# Shaping a nanobody interface against NinB

The target is the NinB protein: MKRWRITQDNLPNLIEKLSQLNFSKKWEVTITESKDKRSVDQNDRLWALYKSIGDHVGYTPDQVHDIMGYKFLRKQKVINNKTVEVVRSTTNLSIKEMTEYQENIELWAGQLGWSWNYDER

The starting nanobody, numbered sequentially rather than by an antibody scheme: QVQLVETGGGLVQAGGSLRLSCAASGNIFGIYLMGWFRQAPGKQRELVAAIKRNGRTNYADSVKGRFTISRDNTKGSVYLQMNSLKPEDTAVYYCAAASLLNDPGIFNYWGRGTQVTVSS

The predicted pose of the binder on its target:
Amino acid sequence: MKRWRITQDNLPNLIEKLSQLNFSKKWEVTITESKDKRSVDQNDRLWALYKSIGDHVGYTPDQVHDIMGYKFLRKQKVINNKTVEVVRSTTNLSIKEMTEYQENIELWAGQLGWSWNYDER
Amino acid sequence: QVQLVETGGGLVQAGGSLRLSCAASGNIFGIYLMGWFRQAPGKQRELVAAIKRNGRTNYADSVKGRFTISRDNTKGSVYLQMNSLKPEDTAVYYCAAASLLNDPGIFNYWGRGTQVTVSS
């Protein structure tokens, strides 16, 4: 499997490589927005955090997701010419914003007696 | 907004039993802890029993073995079965609830209370 991180500088080289394919074969190209590996690890950590808190308080990870978003990710948005409060998608958080979001959740949950090792205590 | 309504209080002979009920209504999503407090005249309000949404319970030492707290998550109800009642159990009993949407570790919602009187 061949992967290219596409940049303005290397785009001509990628085009040249694609032109050299043997078109008697069938080819498939997938282009996706590149994500920082730390951002992917942050998402995995977030869902583990939701599950851990959910076990402590009796809610599913999806329900904890809704509650935490309501607590920490509200913003105002204009819909049909009215200002409404909406909850930001966690997929739209920067690395820094995701770090802050998870830290806020952990600080808040600690006040409920939660810790990463709650079920063992 | 959550409203709590207690029922089941009254007068009972020592050694008798009562079952208190508390119905929660309104926006009950996020409630994770419900419990019973009591306050006798001239005394501070004290926790009697609490139950988390995950089923964990906590009891005051003075009621362990005599009182049982339970809940029905589908109805948003909590119950206190009080057995082997003593005159010192005489108090106003309050239902209380805590929500993840509010400040942590604080009972945010309270009922009006129901009187329990245990005669000797």

All structures and binding effects here are computed predictions, so experiments could tell a different story.

## The nanobody loops against the target's helices

What does Y32I/R56Y/L100D do to the starting nanobody? Y32 in CDR1 rests on the target's V57 and L112, and R56 in CDR2 grazes target Y118. L100 in CDR3 sits among target V57, Y59, I67 and W108, with a hydrogen bond from its backbone to target K71.

Predicted affinity is far lower, so the starting sequence remains the incumbent, the best design so far and the basis for the next. No reliable bound arrangement emerges. Burying aspartate's charge among nonpolar side chains is a likely cost, though the three changes cannot be separated.

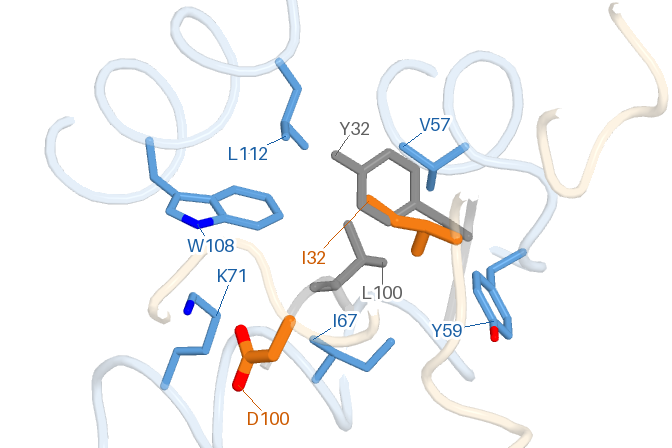
L100D and Y32I laid onto the earlier pose near target V57, Y59, W108 and L112, with old side chains gray, new ones orange and target residues blue. Throughout, dashed lines are the polar contacts of just the one model drawn; the description keeps to bonds found in a majority of the models.

How does L100F fare, placing an aromatic ring where leucine meets target V57, Y59, I67 and W108?

It is predicted to weaken binding greatly and is dropped. The model cannot place this nanobody with confidence. Since phenylalanine is also hydrophobic, the site probably selects for size and shape as well.

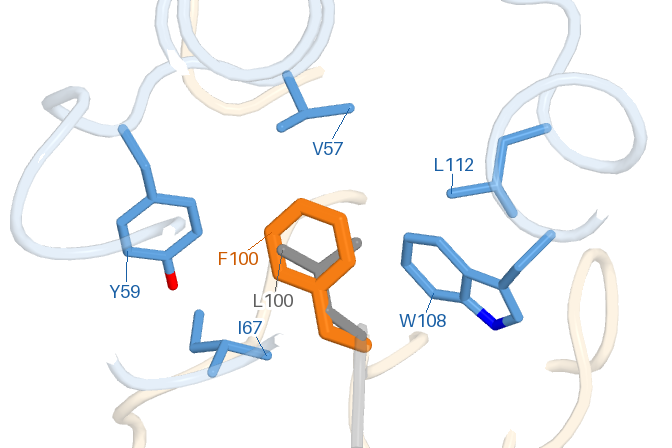
L100F among target V57, Y59, I67, W108 and L112.

What follows from G30A/R56K/L101Y? The backbone of G30 in CDR1 hydrogen-bonds to target Y59, R56 brushes target Y118, and L101 in CDR3 leans on target Y70.

This design is much less likely to bind, by the model, and the incumbent stays. There is no trustworthy pose to inspect. Glycine allows backbone shapes that even alanine resists, so G30A is a plausible cause, but it is not tested alone.

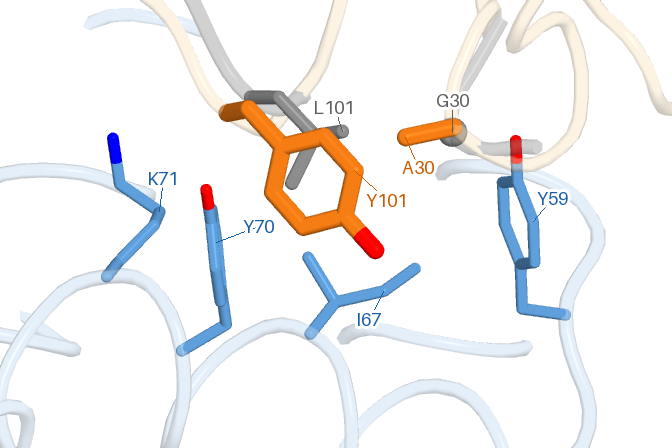
L101Y and G30A with target Y59, I67, Y70 and K71.

## Around the target's G58–Y59 loop

N54 in CDR2 hydrogen-bonds to the backbone of target D55 and H56. What happens with the similarly shaped aspartate, N54D?

Predicted affinity decreases, and asparagine is retained. D54 only skims target D55 and G58. Nanobody R56 gains a bond to the backbone of target H56, but nanobody F29 loses its packing against target Y59 and Q63. A negative charge is probably unwelcome beside target D55 and the carbonyl oxygens at the end of its helix.

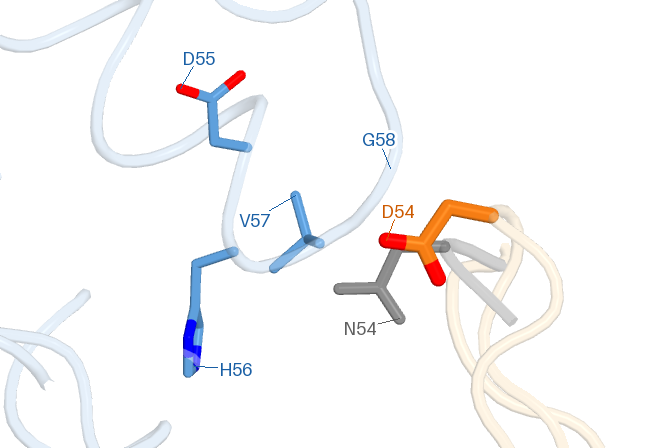
N54D beside target D55, H56, V57 and G58.

What is the effect of F29L/R53F/P104R, with one change in each loop? F29 in CDR1 lies against target Y59, Q63 and I67. R53 in CDR2 covers target G58 and Y59, hydrogen-bonding to both, and P104 in CDR3 meets target W108, Q111 and L112.

The design is predicted to bind far more weakly and is discarded. Without a dependable complex, contacts cannot explain the loss. Shrinking one side chain, removing a hydrogen-bond donor and swapping a rigid proline for a long charged residue could each contribute.

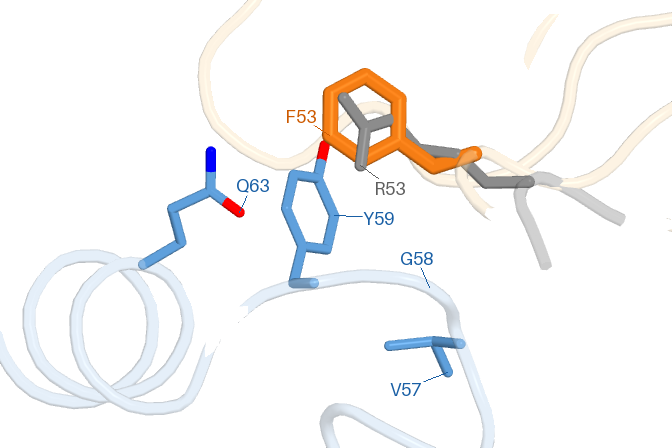
R53F near target V57, G58, Y59 and Q63.

Nanobody Y32 rests on target V57 and L112. How does Y32W compare?

Predicted affinity increases, and this design becomes the incumbent. W32 touches the same two residues, so no new partner accounts for the gain. The broader indole ring may cover these nonpolar side chains more completely than tyrosine does.

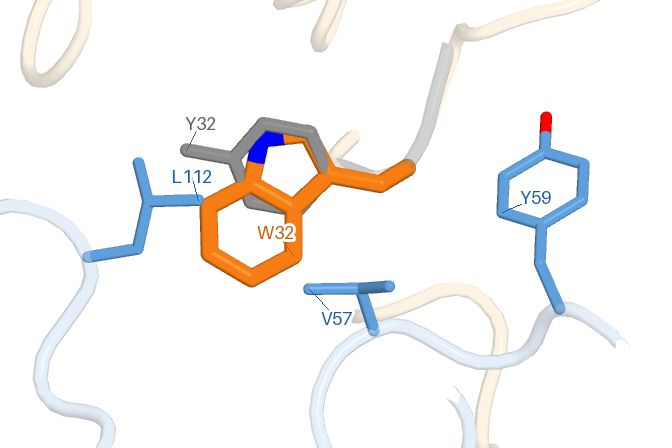
Y32W with target V57, Y59 and L112.

In this incumbent, R53 lies along target G58 and Y59 and hydrogen-bonds to the G58 backbone. What does R53L do?

The change is predicted to weaken binding, so arginine stays. L53 still presses against both residues but cannot form the hydrogen bond. This suggests that packing alone is not enough here and that arginine's polar tip helps secure the target loop.

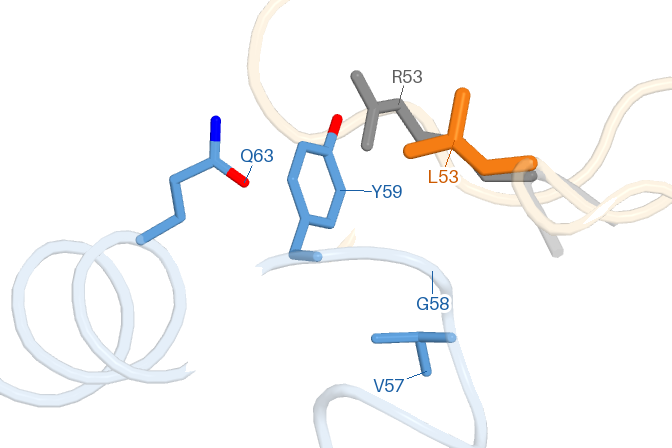
R53L next to target V57, G58, Y59 and Q63.

## The CDR2 and CDR3 flanks

What comes of P104L, at a proline that now touches target W108 and Q111?

Predicted affinity is essentially unchanged, and the incumbent keeps proline. L104 makes no consistent contact with the target. Because the original packing disappears at no clear cost, it probably contributes little.

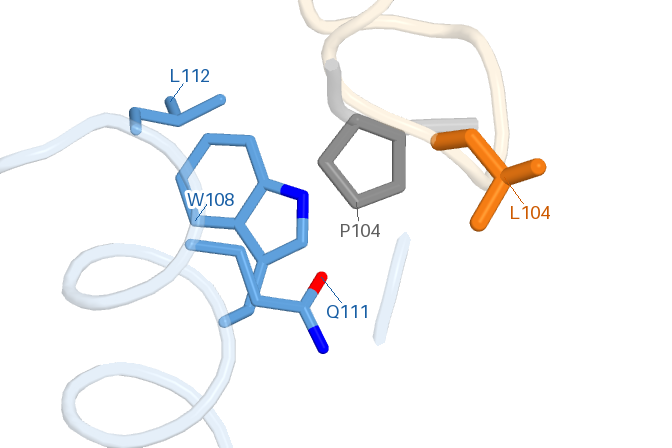
P104L with target W108, Q111 and L112.

How does W32Y/N54G/R56N fare? W32 covers target V57 and L112, and N54 bonds to the backbone of target D55 and H56. R56 now reaches the target's C-terminus, where it packs and forms a salt bridge with E120 and hydrogen-bonds to the backbone of E120 and R121.

Predicted affinity decreases sharply, and none of these changes is kept. Y32 retains both partners, while G54 and N56 have no stable ones. Undoing the tryptophan substitution probably explains part of the drop, and glycine may also loosen CDR2.

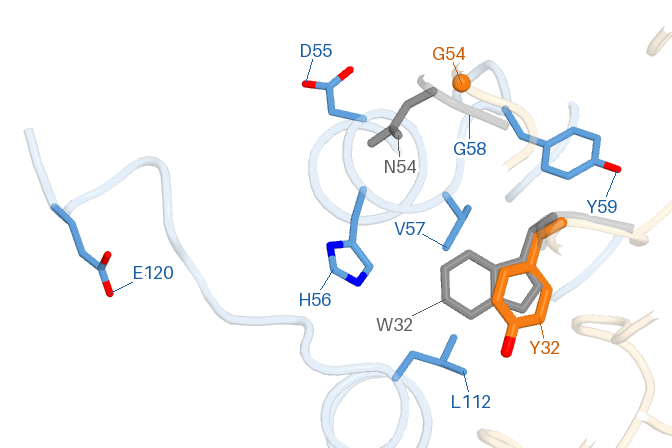
W32Y and N54G near target D55, H56, V57 and L112.

N102 in CDR3 makes only glancing contact with target K71. What does N102L bring?

The design is predicted to bind more tightly and takes over as the incumbent, carrying W32 and L102. The backbone of L102 now hydrogen-bonds to target K71. Leucine's side chain cannot make that bond, so the benefit may be indirect, through the shape that CDR3 adopts.

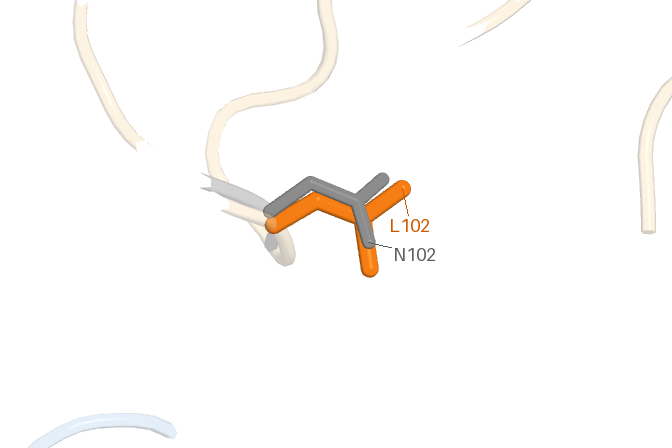
N102L, with no target residue close enough to be drawn.

Nanobody R56 meets target E120 through packing, a salt bridge and a hydrogen bond to its backbone. What happens with R56F?

By the model, this design is about as likely to bind as the incumbent, which stays. F56 lies against target E120 and R121 without either polar interaction. The new packing might compensate, or contacts with this end of the target might simply be worth little.

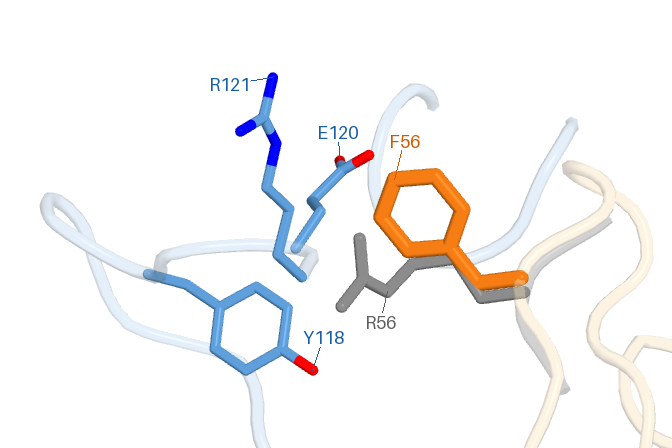
R56F beside target Y118, E120 and R121.

What results from R53F/R56N/L100I? R53 engages target G58 and Y59, R56 pairs with target E120, and L100 nestles among target V57, Y59, I67 and W108 while its backbone bonds to K71.

Predicted affinity is much lower, leaving the incumbent in place. F53 meets target Y59 and Q63 without the G58 bond, N56 disengages, and I100 loses target V57 and K71. CDR1 also rearranges: F29 trades target Y59 and Q63 for Y70, and G30 loses its bond to target Y59, which W32 now engages. The missing arginine and isoleucine's branching near the backbone may both disturb how the nanobody sits.

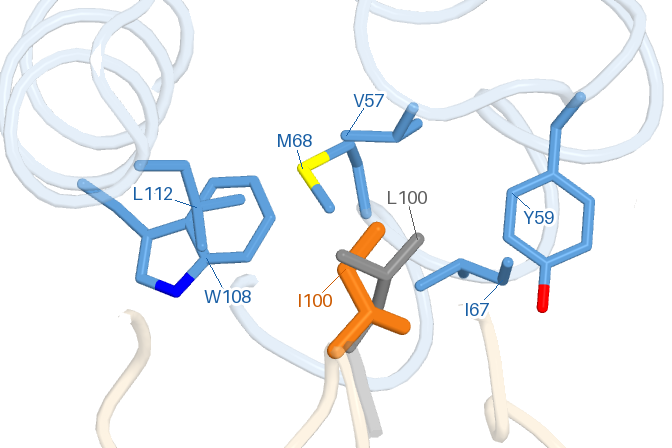
L100I among target V57, Y59, I67, M68 and W108.

How does R56Q compare, with a neutral amide replacing the arginine that pairs with target E120?

Predicted affinity stays about level, and the change is not adopted. Q56 has no lasting target contact. Together with R56F, this suggests that the salt bridge is dispensable, as exposed ion pairs often are because water competes for both partners.

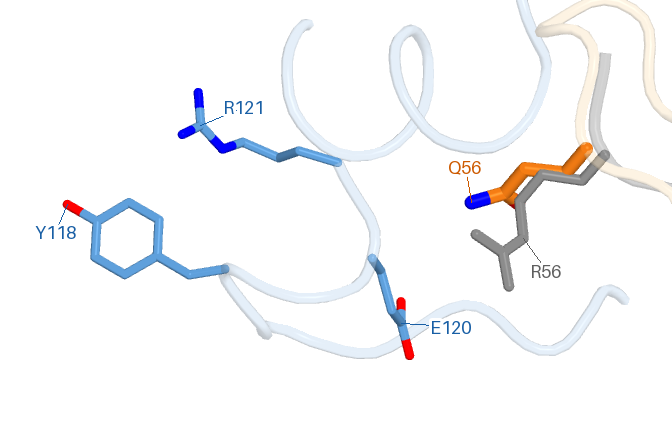
R56Q with target Y118, E120 and R121.

## The target surface from D55 to K71

With W32 and L102 present, what does L100F do? The leucine still contacts target V57, Y59, I67 and W108, and its backbone bonds to target K71.

The change is predicted to weaken binding severely and is again rejected. This time F100 keeps all of leucine's partners, and nanobody P104 gains target L112. However, nanobody L101 loses target Y70, and L102 loses its bond to target K71. The larger ring seems to fit only by displacing its neighbors in CDR3.

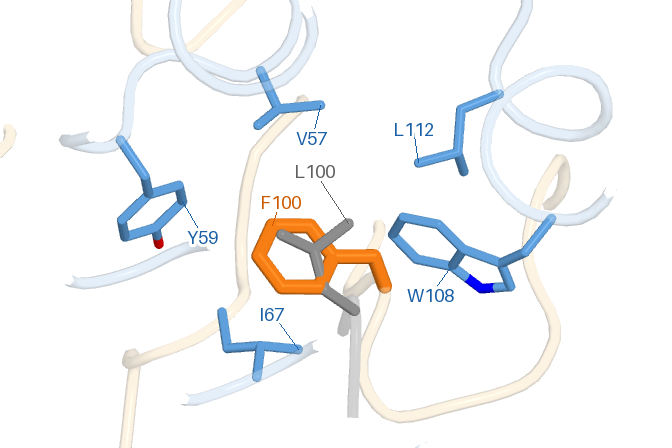
L100F surrounded by target V57, Y59, I67, W108 and L112.

Nanobody G30 hydrogen-bonds through its backbone to target Y59. What follows from G30E?

The model makes this design less likely to bind, so glycine remains. E30 merely grazes target Y59, which instead bonds to the backbone of nanobody F29 and touches W32. Nanobody N54 gains target G58 but loses its bond to H56, while L101 and L102 lose their holds on target I67 and K71, respectively. A side chain here probably reshapes CDR1 enough to shift the other loops.

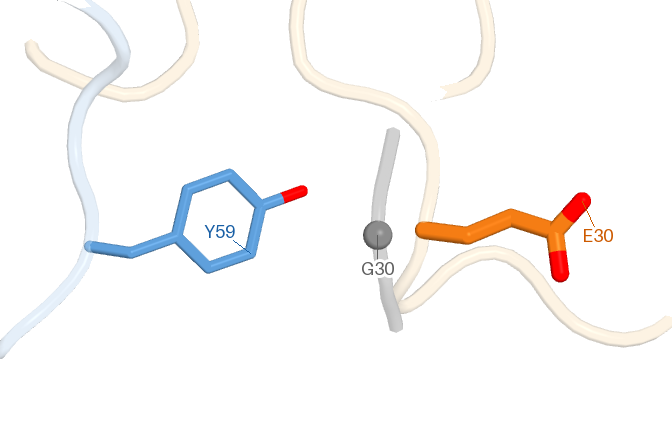
G30E beside target Y59.

What is the effect of N54T/R56N/L101Y? N54 bonds to the backbone of target D55 and H56, R56 pairs with target E120, and L101 rests on target I67 and Y70.

Together these changes are predicted to strengthen binding, and all three enter the incumbent. T54 only brushes target D55 through G58, N56 has no steady partner, and Y101 keeps target I67 and Y70. Nanobody L102 loses its bond to target K71. These contacts do not explain the gain. Tyrosine may cover the helix better, but no design isolates it. Its acceptance here does suggest that L101Y was not the main problem in G30A/R56K/L101Y.

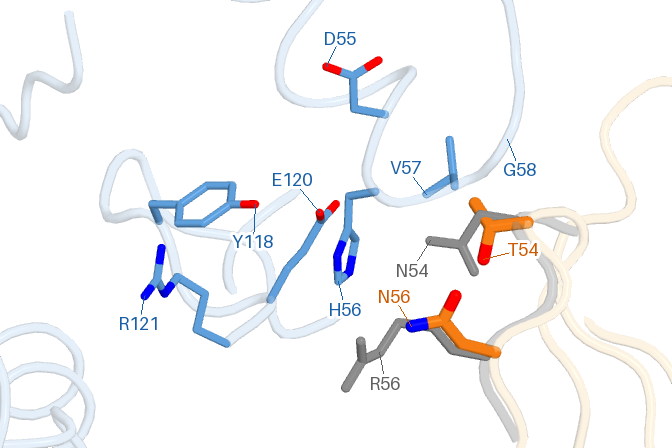
N54T and R56N with target D55, H56, G58, E120 and R121.

How does F29S/G30I/Y101L fare? F29 lies against target Y59, Q63 and I67, the G30 backbone bonds to target Y59, and Y101 covers target I67 and Y70.

The design is predicted to bind much more weakly, and the incumbent stands. S29 offers a backbone bond to target Y59 but none of the ring's packing, I30 hardly reaches Y59, and L101 keeps only target Y70. Lost nonpolar contact and a bulky replacement for glycine are both plausible causes.

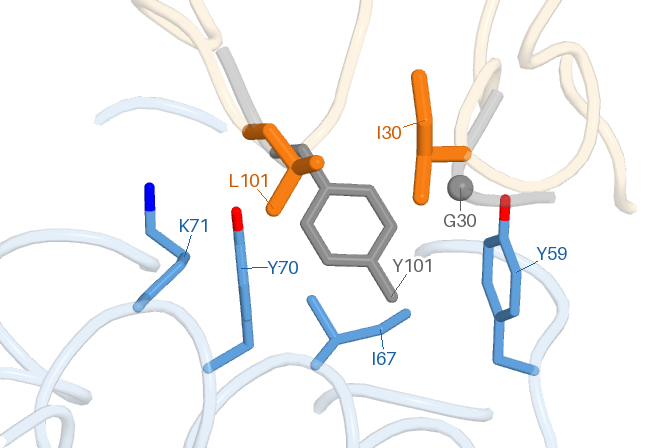
Y101L and G30I near target Y59, I67, Y70 and K71.

What comes of F29Y/G30E/R53Y? All three original residues contact target Y59, with F29 also touching target Q63 and I67, and R53 bonding to the backbone of target G58.

Predicted affinity is far lower, and the design is set aside. The model finds no convincing way to seat it. G30E is already unfavorable alone, as is replacing R53 with leucine, so similar penalties may combine here. The effect of F29Y remains unknown.

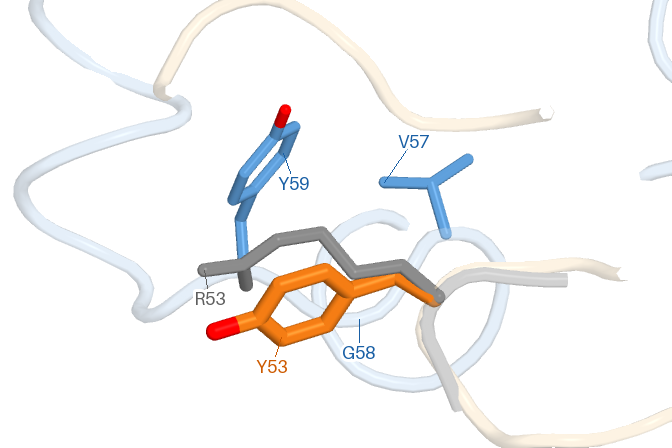
R53Y with target V57, G58 and Y59.

## The whole interface

The best design overall carries Y32W/N54T/R56N/L101Y/N102L: QVQLVETGGGLVQAGGSLRLSCAASGNIFGIWLMGWFRQAPGKQRELVAAIKRTGNTNYADSVKGRFTISRDNTKGSVYLQMNSLKPEDTAVYYCAAASLYLDPGIFNYWGRGTQVTVSS

Its predicted affinity is far higher than that of the starting nanobody, and its interface is modelled with confidence.

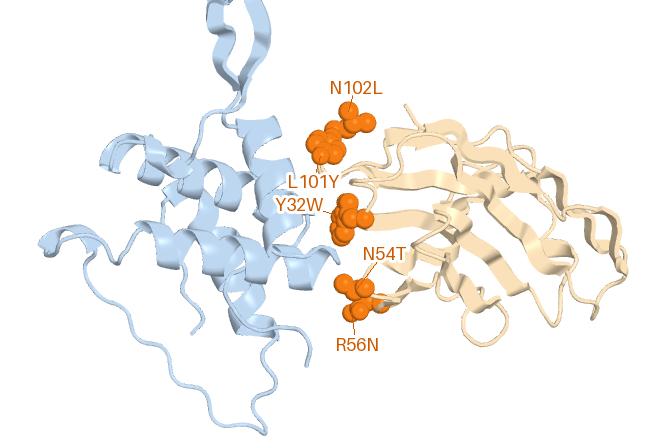
The final complex, with the target pale blue, the nanobody pale orange and side chains that differ from the start as orange spheres.

The predictions favor a binder that covers the nonpolar side chains of NinB's helices while hydrogen-bonding to its G58–Y59 loop. At the center, nanobody position 100 is best served by leucine, which fits among target V57, Y59, I67 and W108. Aromatic residues surround it: W32 on target V57 and L112, F29 on target Y59, Q63 and I67, and Y101 on target I67 and Y70. Of these three, only tryptophan's benefit is shown by a single change.

For the target loop, the predictions favor glycine at nanobody position 30, whose backbone joins that of I31 in bonding to target Y59, and arginine at 53. Leucine is preferred to asparagine at 102, perhaps for loop shape. Positions 56 and 104 tolerate the single changes tried, and 54 accepts threonine in combination.

The changes to avoid, by the model, are phenylalanine at 100, a negative charge at 30 or 54, and loss of R53's hydrogen bond. Aspartate or isoleucine at 100, other side chains at 30 and smaller residues at 29 also look unfavorable, though that evidence comes only from combined changes.